The starting design is a 73-residue helical minibinder that lays its second and third helices and its C-terminal tail against adenylylsulfate kinase from Chloroflexota.

Target sequence: MKRASLIVFTGLPGAGKSSIAEAVAYELGIPVFAKDWLEATLLRCKLQPAPDGPPLGSAGYQLLTTLAERQLQLGQSVILDSVASTLSIRATWRALAQTHQAEWRVIECICSDEAAHRNRLGRRQRGIPGWHELDWSEVERVKAYYAPWDEERLILDAVNSPEDNIAAALRYLHSHSN

Starting binder: QEEELEELMERLEELLEKAEKGELTDEEFIELFKVMNKILAILMKIENKSEEEKELYDEVMKMLDKYVMAFPR

Predicted starting complex, target first:
């Protein structure tokens, strides 16, 4: 009856996904794992990719995948907070949910007002130890490689109030997908 | 659609050739990502892909991953 869910909060940096994901995790009493927190930890441990090895971003996706798999193996829901920029990582997590008979739920956070988006990014200080937030030029690079989503998902726009976005996310997550 | 895909593939080839020579500008790197994503978007909407279309989709997806993963974040 209570199927676990693999829930992904996705979207560009500065689109508000972390704050909504954290509020939802708190309300539901389930874990949220954020790629930025994991990568910051690797940097604090002075774990840098070899010049010819996989990049830090790849390690972050692999850590998220392992953490999600362990939760789903225990029948427990989990939230991933990640840009989830490539089709391959999205396919990997969708398949992971299927393998463990979990619901696959996608919440995409956007900011339809570019000036507000820039402003949100510039003010963002999430208190991640050892982490420097991206600047707008780095977000523009992310925008360029952020693959289109072409599947069912909830879209939350940061121009709406956080309270309304949290409520919409909770309604979406309480609905059943078949 | 087919004409747009052909134009995107032609541009992709040009950008990849420059990438092999180390000649891409920052703007051309952004264009490379955008071209690959436009190709994927077109192919994603094809309901019954030919074997050639499936191979192209897989190749562009792997290529996009390779370039994206080269950036630290």
């Amino acid at each position: 009856m209570k199927r676990a869910s693999l829930i992904v909060f996705t979207g560009l940096p500065g689109a508000g996904k972390s704050s909504i994901a954290e509020a939802v995790a708190y309300e539901l009493g389930i874990p949220v794992f954020a790629k930025d927190w994991l990568e910051a930890t690797l940097l604090r441990c002075k774990l840098q990719p070899a010049p010819d090895g996989p990049p830090l971003g790849s390690a972050g996706y692999q850590l998220l995948t392992t953490l999600a798999e362990r939760q789903l193996q225990l029948g427990q829901s989990v939230i991933l907070d990640s840009v989830a920029s490539t089709l391959s990582i999205r396919a990997t997590w969708r398949a992971l949910a299927q393998t463990h008979q979990a619901e696959w739920r996608v919440i995409e956070c956007i900011c339809s007002d570019e000036a507000a988006h820039r402003n949100r990014l510039g003010r963002r200080q999430r208190g991640i130890p050892g982490w420097h937030e991206l600047d707008w030029s780095e977000v523009e690079r992310v925008k360029a490689y952020y693959a289109p989503w072409d599947e069912e998902r909830l879209i939350l726009d940061a121009v709406n109030s956080p309270e309304d976005n949290i409520a919409a996310a909770l309604r979406y997550l309480h609905s059943h997908s078949n | 659609q087919e004409e747009e895909l052909e134009e995107l593939m032609e541009r992709l080839e040009e950008l990849l050739e420059k990438a092999e020579k180390g000649e891409l500008t920052d703007e051309e790197f952004i264009e490379l990502f955008k071209v690959m994503n436009k190709i994927l978007a077109i192919l994603m909407k094809i309901e019954n892909k030919s074997e050639e279309e499936k191979e192209l989709y897989d190749e562009v997806m792997k290529m996009l991953d390779k370039y994206v993963m080269a950036f630290p974040r």

The binder's second helix rests on target A144, Y145 and L87. Its third runs past target T86 and S88 toward P55, S58 and Y61, and the tail reaches target R141, W131 and L134. All structures and binding effects here, however plausible, are computed rather than measured.

## Candidate 1

Problem: Binder K45 grazes target D150, while binder R73 lies against target W131 and L134 and hydrogen-bonds to the H132 backbone. What does K45L+R73E do?

Solution: Predicted affinity increases, and this becomes the current lead. L45 makes no lasting contact, but E73 forms a salt bridge with target K35 and hydrogen-bonds to Y61, S85 and Y145. A carboxylate suits this cluster of donors and probably explains the gain, though neither mutation is tested alone.

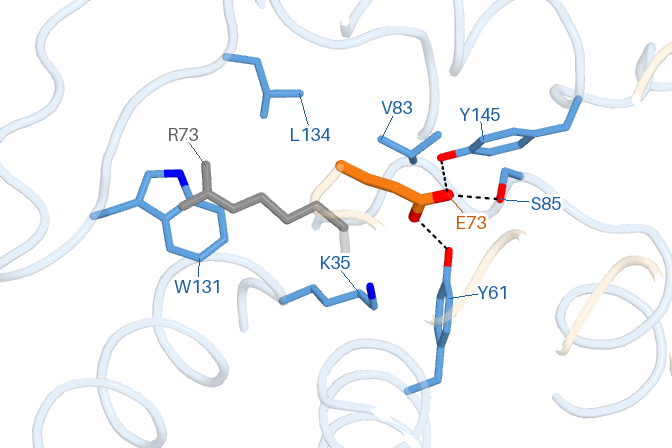
R73E, with the old side chain gray, the new one orange and target residues blue, including K35, Y61, S85 and Y145. Only one of the repeated predictions is pictured each time, with dashes for its possible hydrogen bonds; the text goes by what most predictions agree on, which may be fewer bonds.

## Candidate 2

Problem: Binder F33 packs against target R141, A144 and Y145; binder M69 touches target P55, G57, S58 and Y61. How does F33Y+M69Q fare?

Solution: The pair is predicted to diminish binding and is dropped. No reliable pose emerges, so blaming the added polarity is only a guess.

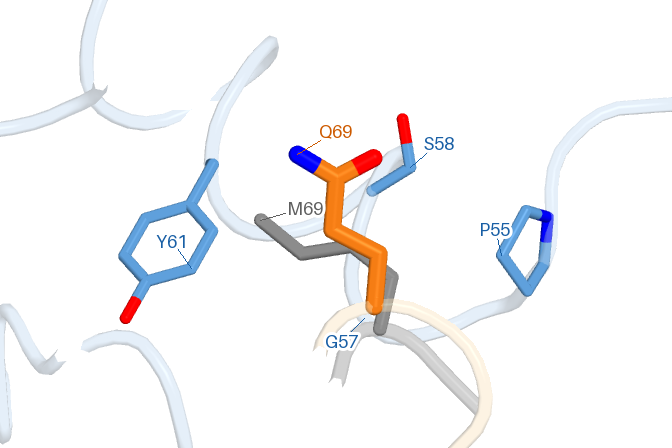
M69Q beside target P55, G57, S58 and Y61.

## Candidate 3

Problem: Binder M9 has no lasting target contact, and F33 still meets target R141, A144 and Y145. What follows from M9E+F33L?

Solution: Predicted affinity increases, and both mutations are kept. E9 stays off the interface, while L33 retains target A144 and Y145. The smaller side chain may let the helix settle, since binder L40 regains target L87 and binder N37 now bonds to the target Y146 backbone.

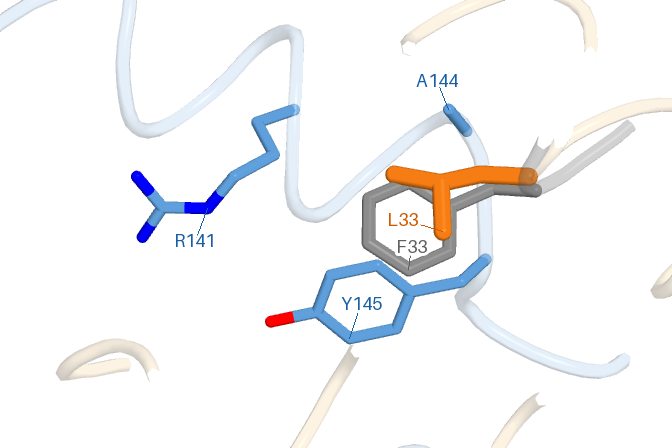
F33L near target R141, A144 and Y145.

## Candidate 4

Problem: Binder D26 sits off the interface, and A70 only brushes target P55. Does D26E+A70Y matter?

Solution: Predicted affinity holds about level, so the current lead stays. E26 finds no partner. Y70 packs against target P55, but binder V68 and P72 lose contacts, perhaps cancelling any benefit.

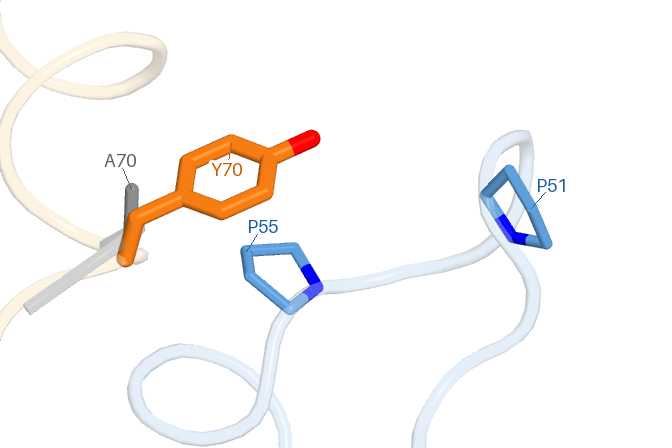
A70Y near target P51 and P55.

## Candidate 5

Problem: Binder L64 leans on target Y145. What is the effect of L64S?

Solution: Predicted affinity decreases, and the candidate is discarded. S64 has no lasting contact, suggesting that in this pose serine cannot replace leucine's cover of the ring.

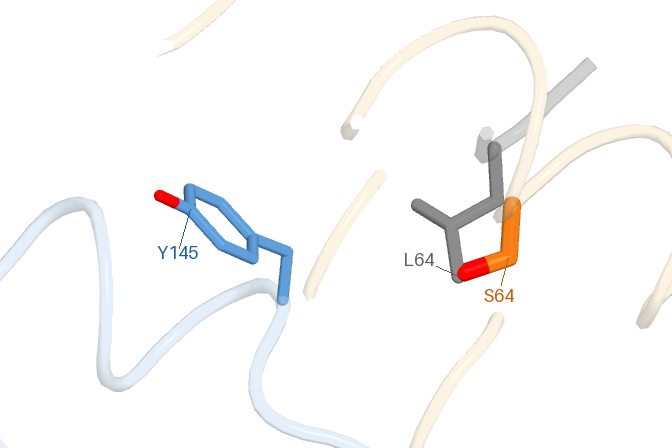
L64S beside target Y145.

## Candidate 6

Problem: Binder M44 touches target L87 and D150, A70 skims target P55, and E73 bonds to target Y61, S85 and Y145. What about M44I+A70V+E73W?

Solution: Predicted affinity decreases sharply, leaving the current lead unchanged. I44 and V70 lack steady contacts, and W73 lies against target W131 and L134 instead. Abandoning the polar cluster is the likeliest cost, although the mutations are not separated.

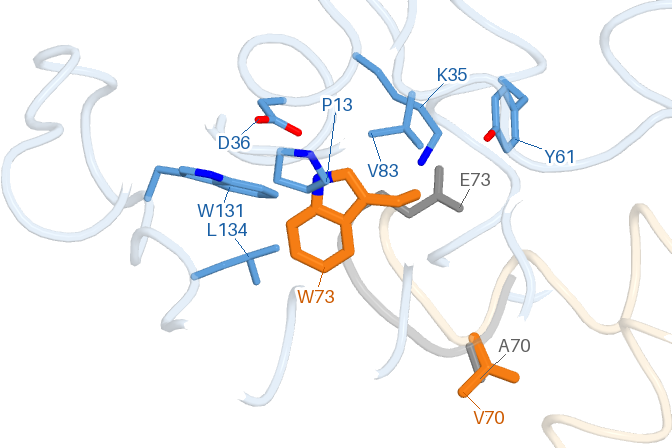
E73W and A70V, with target residues including K35, Y61, W131 and L134.

## Candidate 7

Problem: Binder K66 has no steady partner. Binder M69 packs against target S58 and Y61 and bonds backbone to backbone with G57. How does K66Y+M69G compare?

Solution: It is predicted to diminish binding and is set aside. Y66 reaches target P55, and G69 keeps the backbone bond without methionine's packing. Binder N37 and A41 also lose contacts, and the cost cannot be assigned to either mutation.

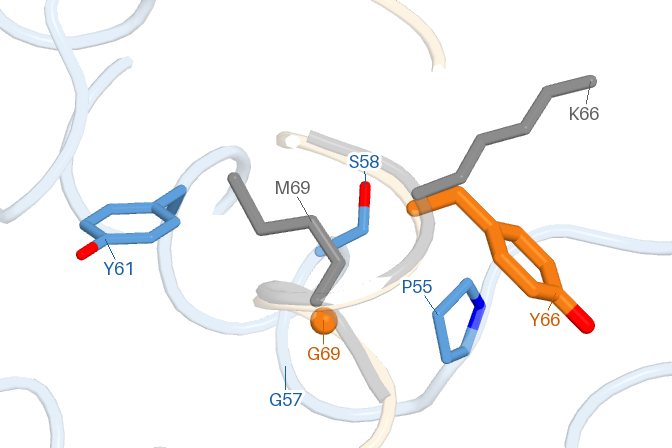
M69G and K66Y near target P55, G57, S58 and Y61.

## Candidate 8

Problem: Binder A70 grazes target P55, and F71 rests on target R141. Binder P72 meets target W131 and L134 and bonds through its backbone to R141. What does A70K+F71L+P72A bring?

Solution: A large decrease in predicted affinity rules it out. K70 has no steady contact, L71 moves to target Y145, and A72 makes only glancing contacts. Losing both the aromatic ring and proline's rigidity plausibly loosens the tail.

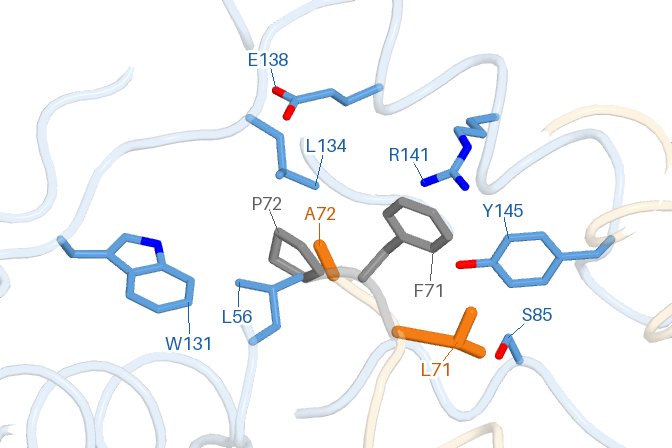
P72A and F71L, with target residues including W131, L134, R141 and Y145.

## Candidate 9

Problem: Binder K34 packs against target A144, L64 covers target Y145, and A70 brushes target P55. Where does K34Q+L64S+A70Y lead?

Solution: The combination is predicted to boost binding and becomes the current lead. The pose shifts: Q34 bonds to the target A144 backbone and packs against Y145, while binder N37 bonds to the target L87 and Y145 backbones. S64 grazes target T86 and S88, and Y70 has no steady contact. L64S was unfavorable alone, so Q34 and the new seating may compensate for it.

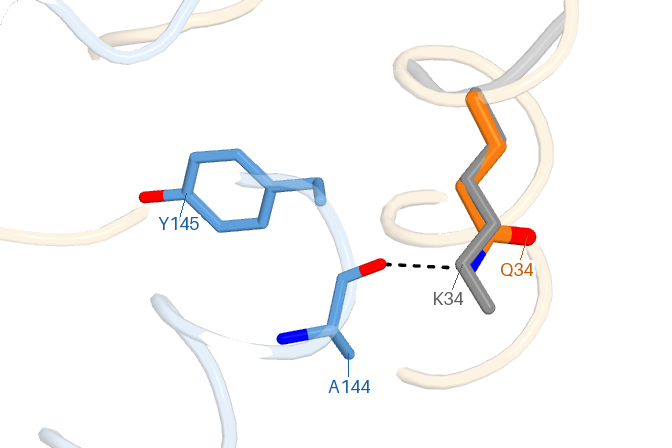
K34Q at target A144 and Y145, with the old binder laid onto the new pose.

## Candidate 10

Problem: Binder L40 nestles against target L87 and S88. What happens with L40Y?

Solution: Predicted affinity decreases steeply, and leucine stays. The variant has no dependable pose; tyrosine may simply be too bulky here.

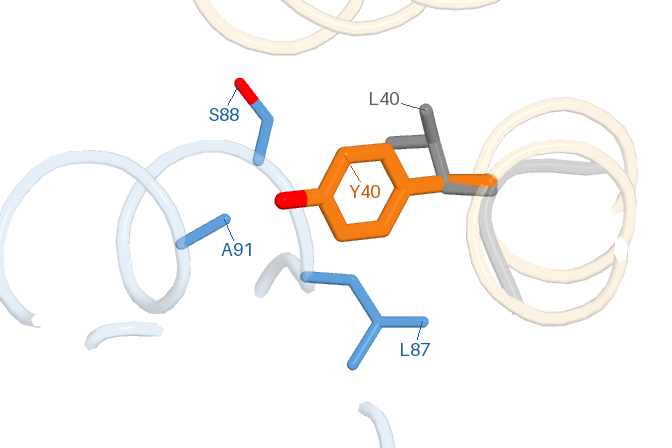
L40Y near target L87, S88 and A91, with the variant laid onto the earlier pose.

## Candidate 11

Problem: Binder P72 now only skims the target around L134 and R141, while E73 bonds to target Y61, S85 and Y145. What does P72E+E73L change?

Solution: It is predicted to diminish binding greatly and is dropped. E72 takes over those hydrogen bonds and pairs with target K35, leaving L73 with little contact. Delivering the carboxylate from one position earlier, without proline, may strain the tail.

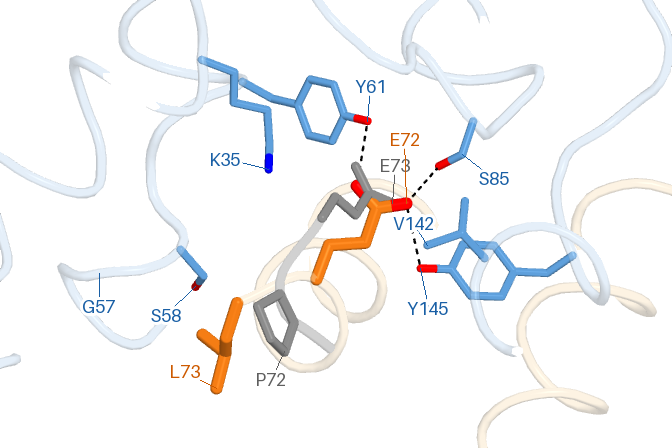
E73L and P72E near target K35, Y61, S85 and Y145, with the old binder laid onto the new pose.

## Candidate 12

Problem: Binder M69 currently presses against target K35, G57, S58 and Y61. How does M69G perform alone?

Solution: Predicted affinity increases, and G69 joins the current lead. It bonds backbone to backbone with target G57, binder K66's backbone bonds to target S58, and binder V68 gains target Y145. Glycine probably lets the helix approach more closely. Candidate 7 included K66Y and preceded the pose shift, so the benefit may depend on context.

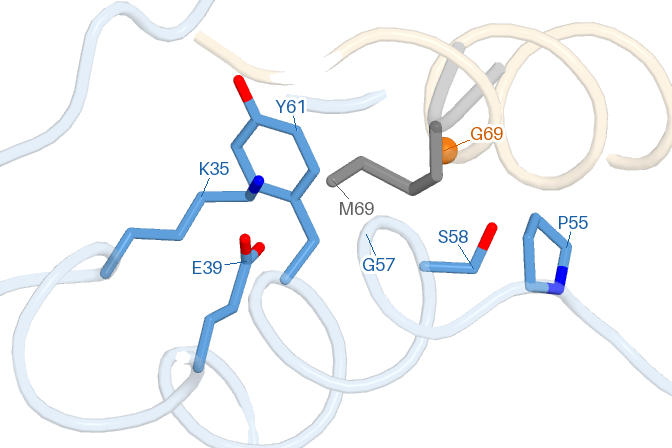
M69G near target K35, G57, S58 and Y61.

## Candidate 13

Problem: Binder E53 has no lasting contact with the target. Does E53Q make a difference?

Solution: Predicted affinity is essentially unchanged, and the mutation is not kept. Q53 also lacks a partner, so this charge seems to matter little.

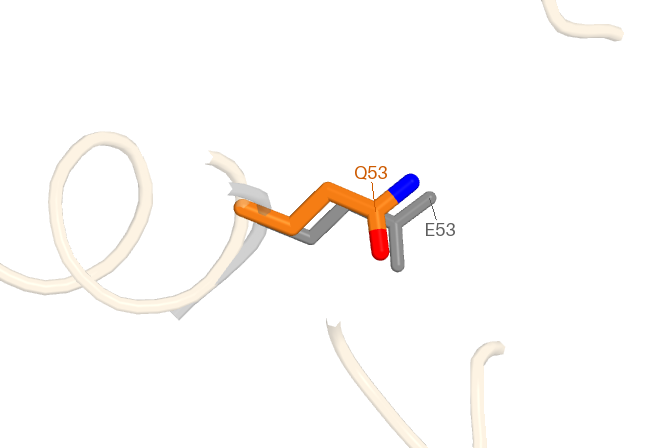
E53Q, with no target residue close enough to draw.

## Candidate 14

Problem: Binder D65 hydrogen-bonds to target S88, and the backbones of D65 and K66 bond to target S58. What comes of D65Q+K66Y?

Solution: Predicted binding stays similar, as the current lead keeps its place. Q65 bonds to target T92, while Y66 packs against target P54 and P55 and bonds to the G53 backbone. Contacts lost by binder Q34, V68 and Y70 may offset these additions.

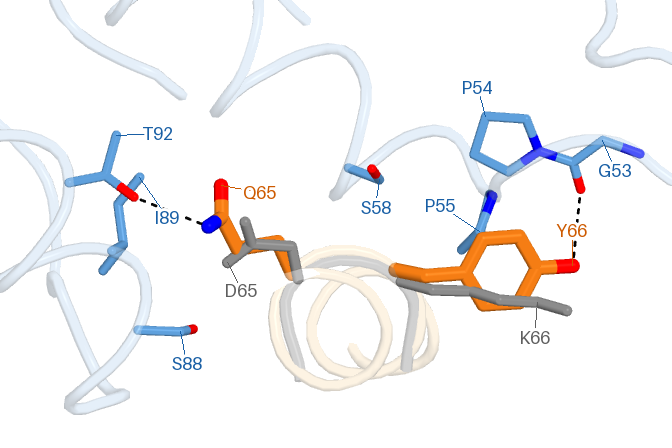
D65Q and K66Y, with target residues including P54, P55, S88 and T92.

## Candidate 15

Problem: Binder E59 is off the interface, and D65 bonds to target S58 and S88. What is expected of E59K+D65Q?

Solution: Predicted affinity barely moves, so neither mutation is adopted. K59 finds no partner, and Q65 trades target S88 for T92, apparently an even exchange of hydroxyl partners.

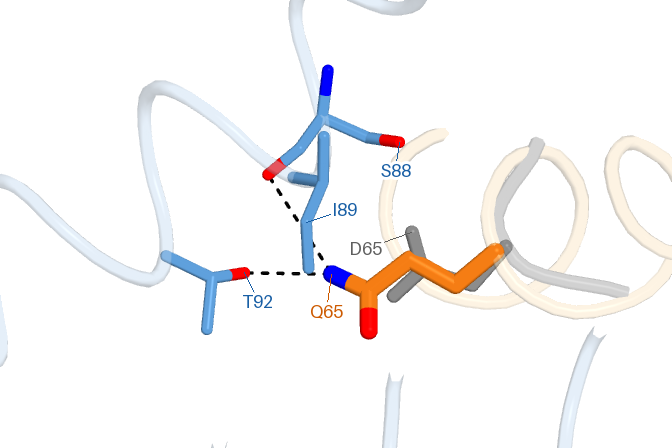
D65Q near target S88, I89 and T92.

## Candidate 16

Problem: Binder L33, Q34 and F71 all touch target Y145. Q34 also bonds to the target A144 backbone, and F71 rests on target R141. How does L33M+Q34W+F71D fare?

Solution: Predicted affinity decreases markedly, and the candidate is discarded. M33 and W34 still meet target Y145, but the bond to A144 disappears. D71 bonds to target Y61, S85 and Y145, while binder D65 and K66 lose their bonds to target S58. As in candidate 11, an earlier carboxylate may pull the binder out of position.

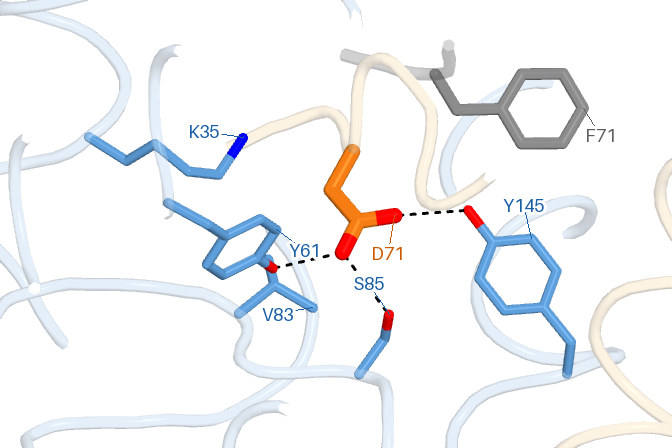
F71D near target K35, Y61, S85 and Y145, with the old binder laid onto the new pose.

## What the predictions favor

The best design is candidate 12, which carries M9E+F33L+K34Q+K45L+L64S+M69G+A70Y+R73E. Its interface is modelled with confidence, and its predicted affinity is far above that of the start.

Final binder: QEEELEELEERLEELLEKAEKGELTDEEFIELLQVMNKILAILMLIENKSEEEKELYDEVMKMSDKYVGYFPE

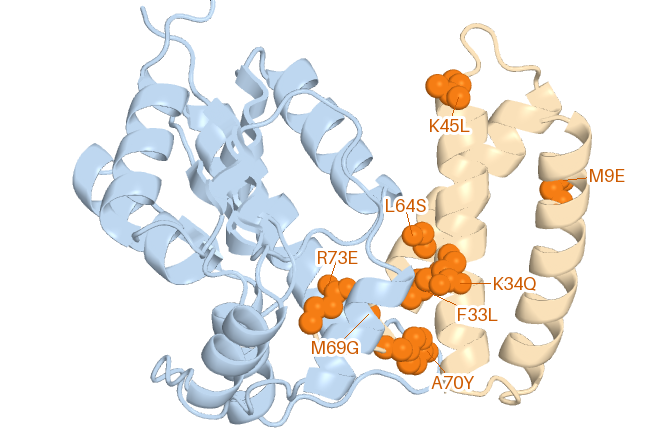
The final complex, with the target pale blue, the binder pale orange and side chains that differ from the start as orange spheres.

The predictions favor a carboxylate at binder position 73, facing the hydroxyls of target Y61, S85 and Y145, preceded by F71 and P72. Every candidate that replaces E73 or that pair has much lower predicted affinity, although each carries several mutations.

Along the second helix, they favor moderate hydrophobic side chains: I30 and L33 against target R141, A144 and Y145, and L40 and M44 against target L87. The amides of binder Q34 and N37 suit the exposed target backbone nearby.

On the third helix, binder S64 and D65 bond to target S88, V68 packs against target Y61, T86 and Y145, and glycine at binder position 69 allows close backbone contact with target G57. S64 and G69 belong with the final pose and may not transfer to another.

The changes to avoid are tyrosine at binder position 40, a hydrophobic residue at 73, and a carboxylate at 71 or 72. Extra contacts near target P55 or T92 bring no predicted gain on their own.